The starting design was an antibody Fv modelled against the N-acetyltransferase domain of YdfB, an uncharacterized protein from Bacillus subtilis.

Target sequence: LVLKRIDEDIISHSTAFNSAYYEEYWNSVSQFASKGFGFAVLHGNHVVSECTSIFLGHNRAEMDIYTLEEYRGLGLAYCVANRFIAFCMENGIVPSWDCDICNNSSIALAAKLGFKTVTEYTIYYSG

Starting design: VH: QITLKESGPTLVKPTQTLTLTCTFSGFSVDKAVVRLSWIRQPPGKALEWLASIRREDRKYYNPSLKSRLTVTKDTSKNQVVLTMTNMDPVDTATYYCARFFKRAFDYWGQGTLVTVSS VL: DIQMTQSPSSLSTSVGDRVTITCRASQDIDDFLAWYQQKPGKAPKLLIYDADYLQSGVASRFSGSGSGTDFTFTISSLQPEDVATYFCQQQYSGTITFGQGTKLEIK

Backbone model:
Amino acid sequence: LVLKRIDEDIISHSTAFNSAYYEEYWNSVSQFASKGFGFAVLHGNHVVSECTSIFLGHNRAEMDIYTLEEYRGLGLAYCVANRFIAFCMENGIVPSWDCDICNNSSIALAAKLGFKTVTEYTIYYSG
Amino acid sequence: QITLKESGPTLVKPTQTLTLTCTFSGFSVDKAVVRLSWIRQPPGKALEWLASIRREDRKYYNPSLKSRLTVTKDTSKNQVVLTMTNMDPVDTATYYCARFFKRAFDYWGQGTLVTVSS
Amino acid sequence: DIQMTQSPSSLSTSVGDRVTITCRASQDIDDFLAWYQQKPGKAPKLLIYDADYLQSGVASRFSGSGSGTDFTFTISSLQPEDVATYFCQQQYSGTITFGQGTKLEIK
Repeated sequence: LVLKRIDEDIISHSTAFNSAYYEEYWNSVSQFASKGFGFAVLHGNHVVSECTSIFLGHNRAEMDIYTLEEYRGLGLAYCVANRFIAFCMENGIVPSWDCDICNNSSIALAAKLGFKTVTEYTIYYSG
Repeated sequence: QITLKESGPTLVKPTQTLTLTCTFSGFSVDKAVVRLSWIRQPPGKALEWLASIRREDRKYYNPSLKSRLTVTKDTSKNQVVLTMTNMDPVDTATYYCARFFKRAFDYWGQGTLVTVSS
Repeated sequence: DIQMTQSPSSLSTSVGDRVTITCRASQDIDDFLAWYQQKPGKAPKLLIYDADYLQSGVASRFSGSGSGTDFTFTISSLQPEDVATYFCQQQYSGTITFGQGTKLEIK
């Protein structure tokens, strides 16, 4: 298992955060590659867990996370999310996450990562 | 091509239940930071948010109206349905379906005027 | 419950003039504020999100500023097609509220 920054090659091998995904949020893969950031865990050529930015505010980045079902429960989501958060802190960016408060595993992950609730469905990192 | 269109009755009698359908295309309500929302505007008055629905069937309601509101979705038909009980003449308004994305309503339907009168 | 107080309620000015509309939140909402334009008989159109980000396809004469409780919407040089009602909107507290609107007219 290898952790890498998401680039156009990784996007071409992703089933979840694929080219269509980035076109929806960023209008193009190249605009994401230029302005965005994200991190993925690979198993061979397969993208198995991802945490990526879906839009940027002033000093904020909205993140989204996905882990392949057969790879869940291995701490991969925590791994990619931590790397995403570290990148944000290194660059003066505040990560935020549209976390479903009714999903216990997402809530547990958010708490483990240090997020605090600001709205019912949007949480912000506080350290 | 993102579109939203409201459909349903234009005249409702007091105490009846209003059911409105939003048919949408060009996006999925099952994606992060996307909600499909219902908003109304009485003639000459401010907009009032009613309800939203998002992925994993998560629902949000205006607290002052939530006992009267139900929002549901059918993703196979690209439809979201609003039900509002016990209609009153003060509920006369244009009802909009709108997409909430990136903390704002970026696409709106044309709206449908619902008149509540005997 | 976060209340949005918008001023002025109406404004009449000349083509080419600078227009300023303000919106005040009853509590700190960070920059979670949007501005909309609405013409008679039409749905609102999003102009500005996150207080100062211009929506794609919106003319550069429109701008926004502010954070916390006090927000400003500006039209740098009024055009005839800008006659409309303008609304602010917040979504900070998990609910959504709109200002009452400012009707903008040309003398």

All structures and outcomes here came from computed predictions and comparisons between them, not from measurement. Numbering is sequential along each chain; binder residues carry VH or VL, and unprefixed residues belong to the target.

VH V33 sat against I54, F55, E62 and D98, while VH F101 and VH K102 met Y25. VH R54, VH R55 and VH R103 formed salt bridges with D98, D64 and E62, respectively. VL faced H58 and R60, mainly through aspartates, and rested VL F32 on Y124.

## Mutant 1

VH A32→N with VL D31→R left predicted binding essentially unchanged. The alanine's backbone had hydrogen-bonded to Y25, and the aspartate had engaged H58 and R60. The mutant could not be placed reliably, so its contacts were unknown, and the start remained the running best.

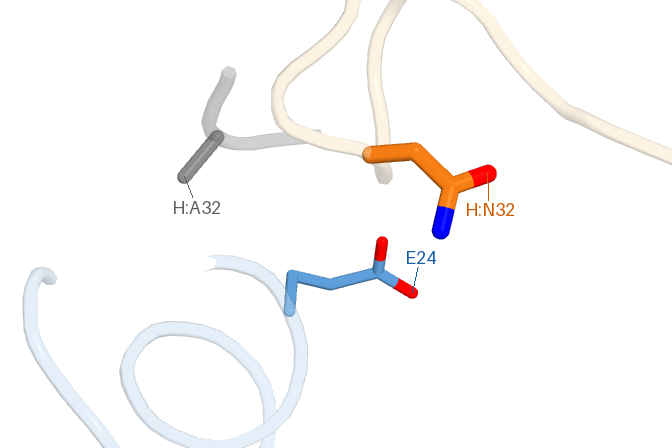
VH A32→N near E24, with the old binder laid onto the new pose, the old side chain gray, the new one orange and the target blue. The close-ups each come from a single predicted structure, whose polar contacts are dashed; some don't hold up in repeat predictions, and the text doesn't count them.

## Mutant 2

Computed binding went down with VL D30→Y and VL D50→E. VL D30 had only grazed R60, whereas VL D50 had formed a salt bridge with it. A longer acid may have fitted that pairing poorly, but there was no dependable pose to confirm this.

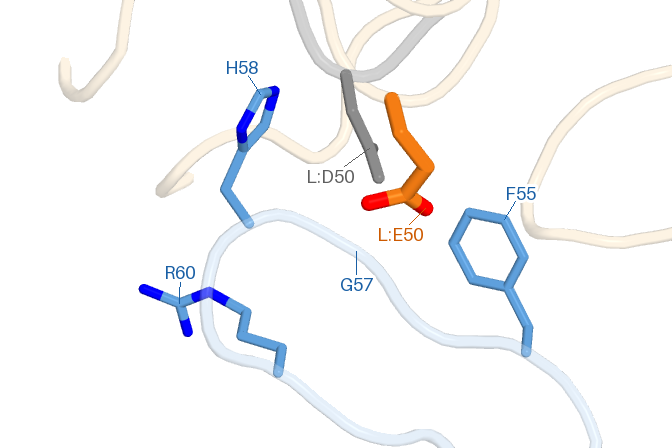
VL D50→E beside F55, G57, H58 and R60.

## Mutant 3

VH R58→I and VL F32→K were predicted to be harmless. The isoleucine touched D100 and C102, where the arginine had touched I101 and C102. The lysine gave up packing on Y124 and lay near the like-charged R60. A new salt bridge from VH R99 to E24 may have helped offset this.

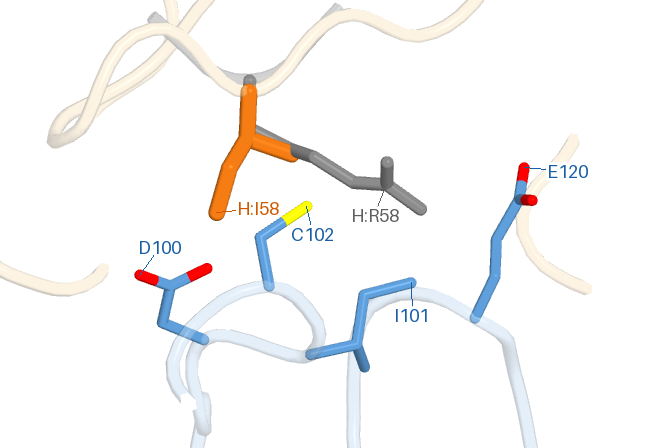
VH R58→I among D100, I101, C102 and E120.

## Mutant 4

At the same positions, VH R58→W and VL F32→Y reduced predicted binding. Bulkier rings might have disturbed the original packing on I101, C102 and Y124, though the pose was too uncertain to tell.

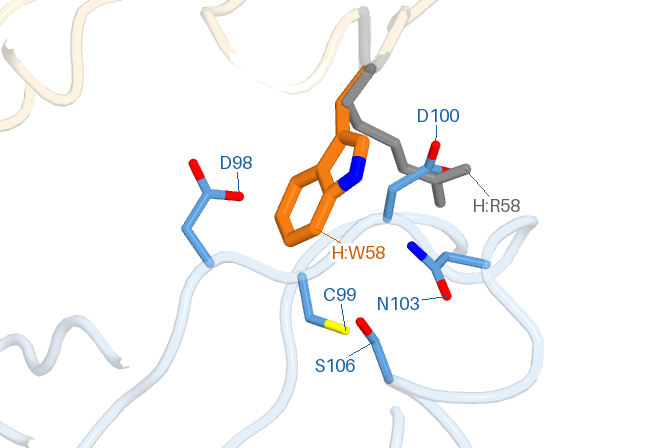
VH R58→W near D98, C99 and D100, with the old binder overlaid on the new pose.

## Mutant 5

Combining VH E56→Y with VH R58→E was predicted to be harmful. One acid near D100 was removed, but another replaced the arginine lying against I101 and C102. Negative charge may suit this acidic loop poorly, although no trustworthy pose emerged.

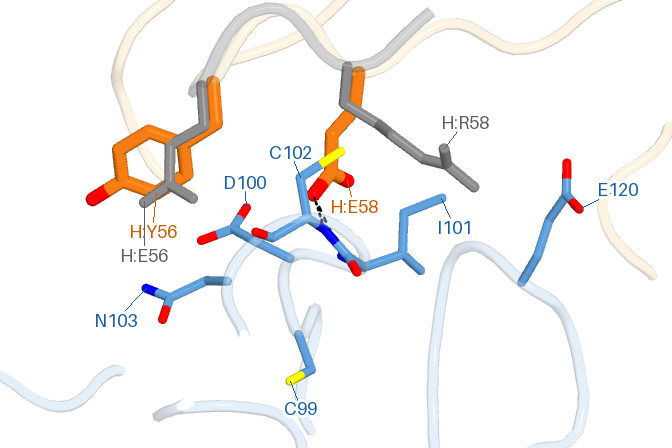
VH E56→Y and VH R58→E with target residues C99 to N103 and E120.

## Mutant 6

Predicted binding held level after VH R58→Y and VL Y53→S. The new tyrosine kept contact with I101, while the serine lost the old ring's hold on G57 and H58. VH R55 switched its salt bridge from D64 to D100, suggesting that the acidic patch offered alternative partners.

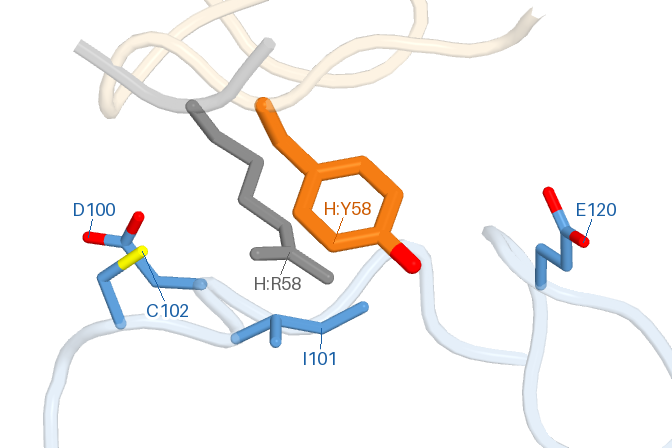
VH R58→Y beside D100, I101, C102 and E120.

## Mutant 7

VH F27→N with VH R35→Y lowered computed binding. The phenylalanine had made no steady target contact, and the arginine had rested on Y121. Without a reliable pose, the contacts did not explain the loss.

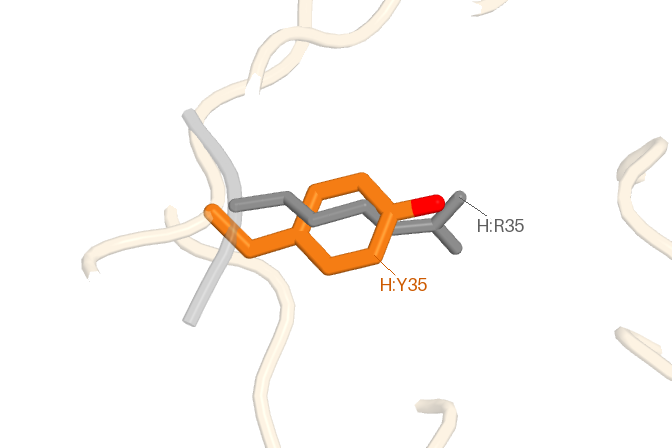
VH R35→Y, with the old binder overlaid on the new pose and no target residue close enough to draw.

## Mutant 8

Predicted binding was reduced by VH F100→Y and VL S93→T. The phenylalanine had no stable partner on the target, and the serine only brushed T119. The mutant's placement was uncertain, leaving the cause open.

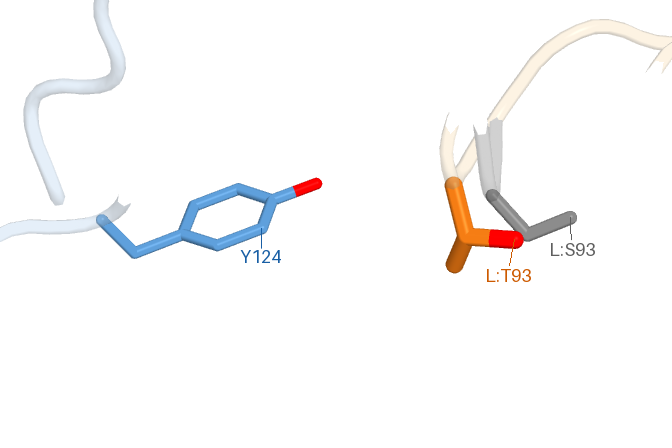
VL S93→T near Y124, with the old binder superimposed on the new pose.

## Mutant 9

VH A32→K and VL D50→L made little difference to computed binding. The lysine paired with E24 in place of the alanine's backbone bond to Y25, and the leucine traded the R60 salt bridge for packing on F55. The pose shifted and VH V33 lost E62 and D98, so gains and losses plausibly cancelled.

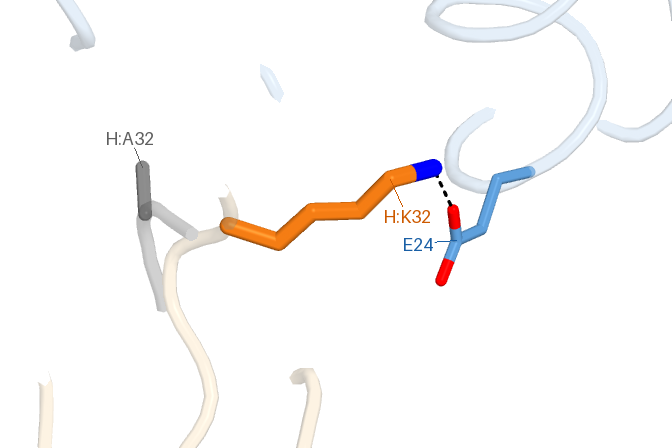
VH A32→K near E24, with the old binder overlaid on the new pose.

## Mutant 10

Together, VH E56→R and VH F100→W were predicted to be harmless. The first substitution exchanged one like-charged neighbour, D100, for another, R72. The tryptophan reached F55, where the phenylalanine had lacked a steady contact, but the Fv adopted a different pose, limiting local comparisons.

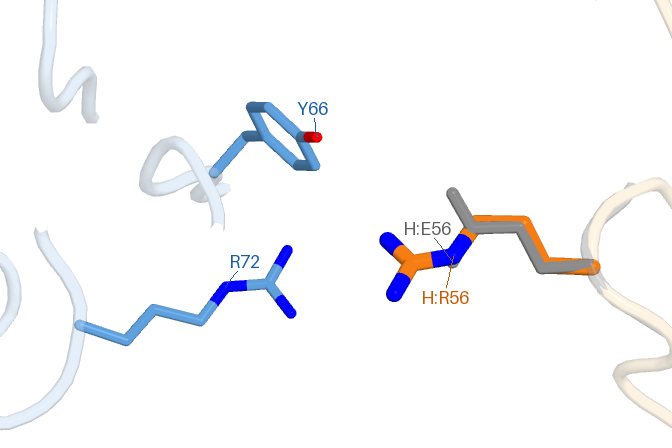
VH E56→R near Y66 and R72, with the old binder laid onto the new pose.

## Mutant 11

With VL D31→Q and VL F32→Y, computed binding went down slightly. Glutamine removed the charge that had paired with R60, and tyrosine added a hydroxyl to the ring that had met Y124. Either could have mattered, as the pose was unresolved.

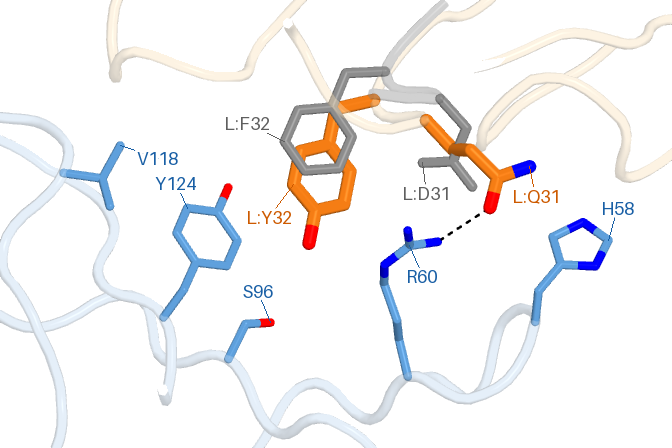
VL D31→Q and VL F32→Y with H58, R60, S96, V118 and Y124.

## Mutant 12

VL D31→S plus VL Y53→Q left predicted binding about the same. In a different pose, the serine touched H58 without the aspartate's polar bonds, and the glutamine lost the tyrosine's contacts with G57 and H58. These losses did not explain the level result. The start was still the running best.

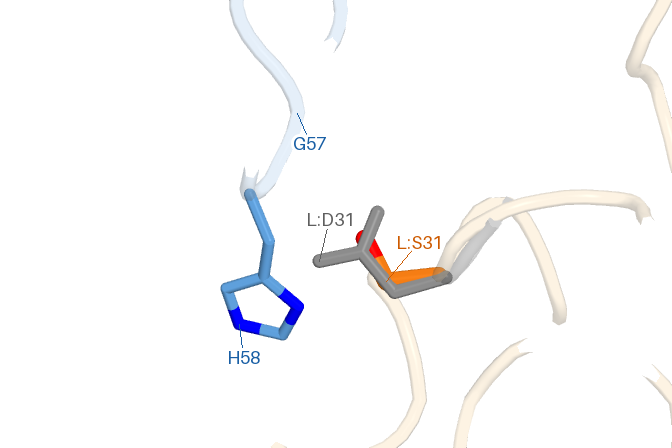
VL D31→S near G57 and H58, with the old binder superimposed on the new pose.

## Mutant 13

VH V33→L and VL S93→T improved predicted binding, and both were carried forward. Leucine kept the valine's packing on I54, E62 and D98, though not its F55 contact or backbone bond to D98. The threonine had no steady contact, where serine had grazed T119. Elsewhere, VH K31 gained Y25 and VH R54 gained D100. The longer aliphatic side chain may have seated VH better, but neither substitution was tested alone.

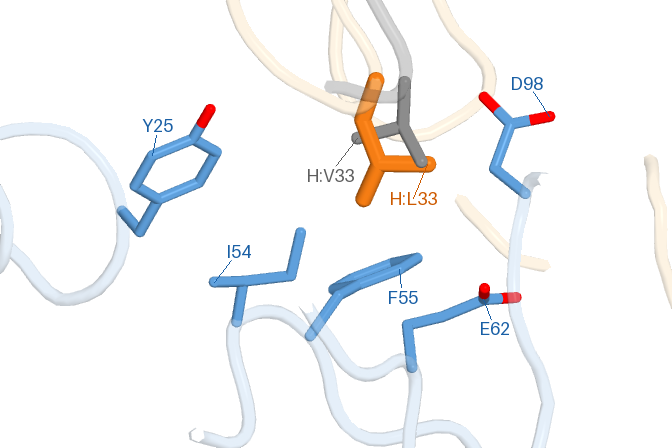
VH V33→L among Y25, I54, F55, E62 and D98.

## Mutant 14

Against the new running best, VL D30→E and VL T93→V were predicted to be neutral, and neither was kept. Glutamate preserved the R60 salt bridge that the aspartate had by then formed. Valine added packing on V118 and T119, perhaps offset by the loss of the recently gained VH contacts with Y25 and D100.

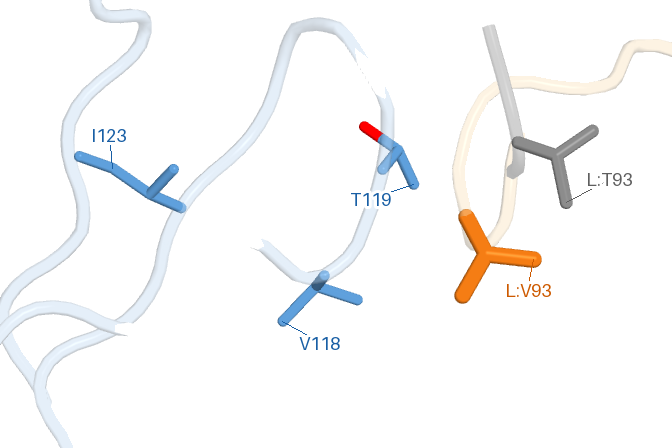
VL T93→V beside V118, T119 and I123.

## Mutant 15

Computed binding went up with VH K31→R and VL F32→R, making this mutant the running best. VH R31 kept the E24 salt bridge but shed the lysine's packing on E24 and Y25. VL R32 hydrogen-bonded to Y124, whereas the phenylalanine had by then lain against R60. That bond and a new one from VH R35 to Y121 may have contributed to the pair's gain.

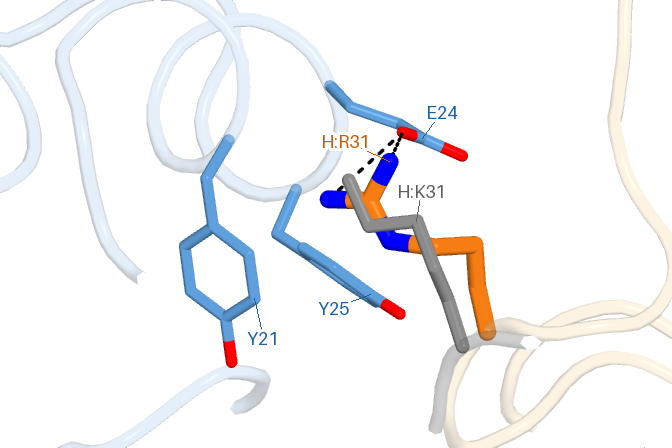
VH K31→R with Y21, E24 and Y25.

## Mutant 16

VH K102→L and VL D31→Y were predicted to be helpful, and both joined the running best. Leucine lost the lysine's bond to the Y25 backbone, but kept its packing on Y25 and F55 and added I54. Tyrosine lay against H58 and R60 without the aspartate's hydrogen bond and salt bridge. Nonpolar packing may have suited these surfaces better than polar bonds, which must compete with water. VH R35 also left Y121 for a salt bridge with D98.

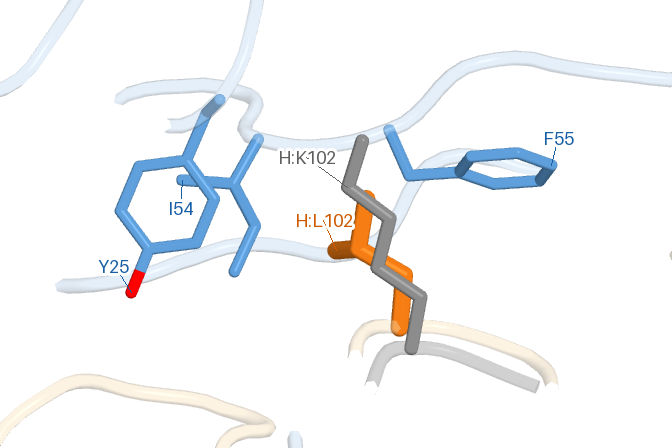
VH K102→L against Y25, I54 and F55.

## Mutant 17

Predicted binding fell with VH L33→Y and VL D50→Y, and neither was retained. VH Y33 kept the leucine's packing and added hydrogen bonds to E62 and the backbones of M63 and D98. VL Y50 touched F55, G57 and H58 but lost the aspartate's hydrogen bond to H58. The added contacts did not explain the decline; crowding, or the lost salt bridge between VH R58 and D100, might have contributed.

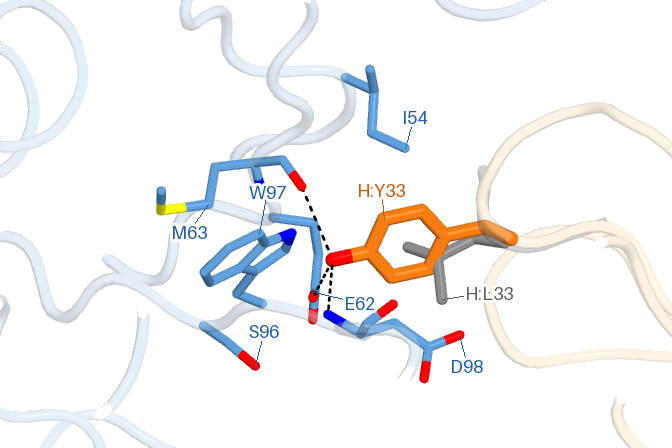
VH L33→Y among I54, E62, M63, S96, W97 and D98.

## The final design

Mutant 16 was the best overall, with predicted binding far above the start and a confidently modelled interface. It carried VH K31→R, VH V33→L, VH K102→L, VL D31→Y, VL F32→R and VL S93→T.

Final design: VH: QITLKESGPTLVKPTQTLTLTCTFSGFSVDRALVRLSWIRQPPGKALEWLASIRREDRKYYNPSLKSRLTVTKDTSKNQVVLTMTNMDPVDTATYYCARFFLRAFDYWGQGTLVTVSS VL: DIQMTQSPSSLSTSVGDRVTITCRASQDIDYRLAWYQQKPGKAPKLLIYDADYLQSGVASRFSGSGSGTDFTFTISSLQPEDVATYFCQQQYTGTITFGQGTKLEIK

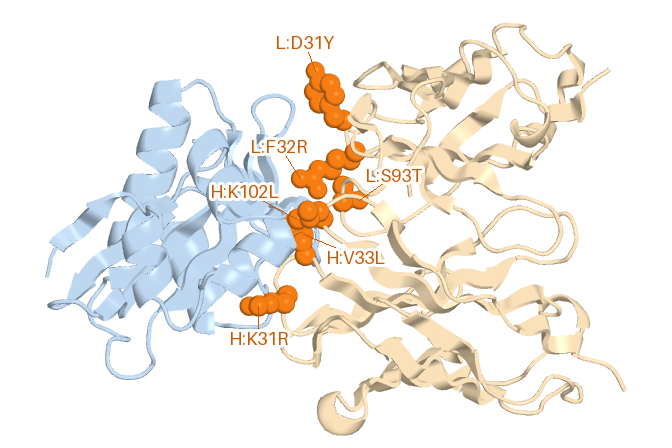
The whole final complex, with the target pale blue, the binder pale orange and side chains that differ from the start as orange spheres.

## What the target wants

The predictions favored nonpolar side chains over Y25, I54 and F55, with leucines at VH 33 and VH 102 alongside VH F101. Around that centre they favored arginines facing the target's acids: VH R31 with E24, VH R35 with D98, VH R55 with D64, VH R58 with D100, and both VH R103 and VL R32 with E62. At H58 and R60, the preferred arrangement combined an aromatic ring at VL 31 with aspartates at VL 30, VL 50 and VL 52. VL R32, VL Y92 and VL T93 covered the edge at Y124 and T119.

Because substitutions came in pairs, the cautions are tentative. The predictions disfavored mutants with tyrosine at VH 33, VH 35 or VL 32, tryptophan or glutamate at VH 58, and glutamate or tyrosine at VL 50. Extra contacts alone were a poor guide: the models favored a moderately sized aliphatic centre with complementary charges around it.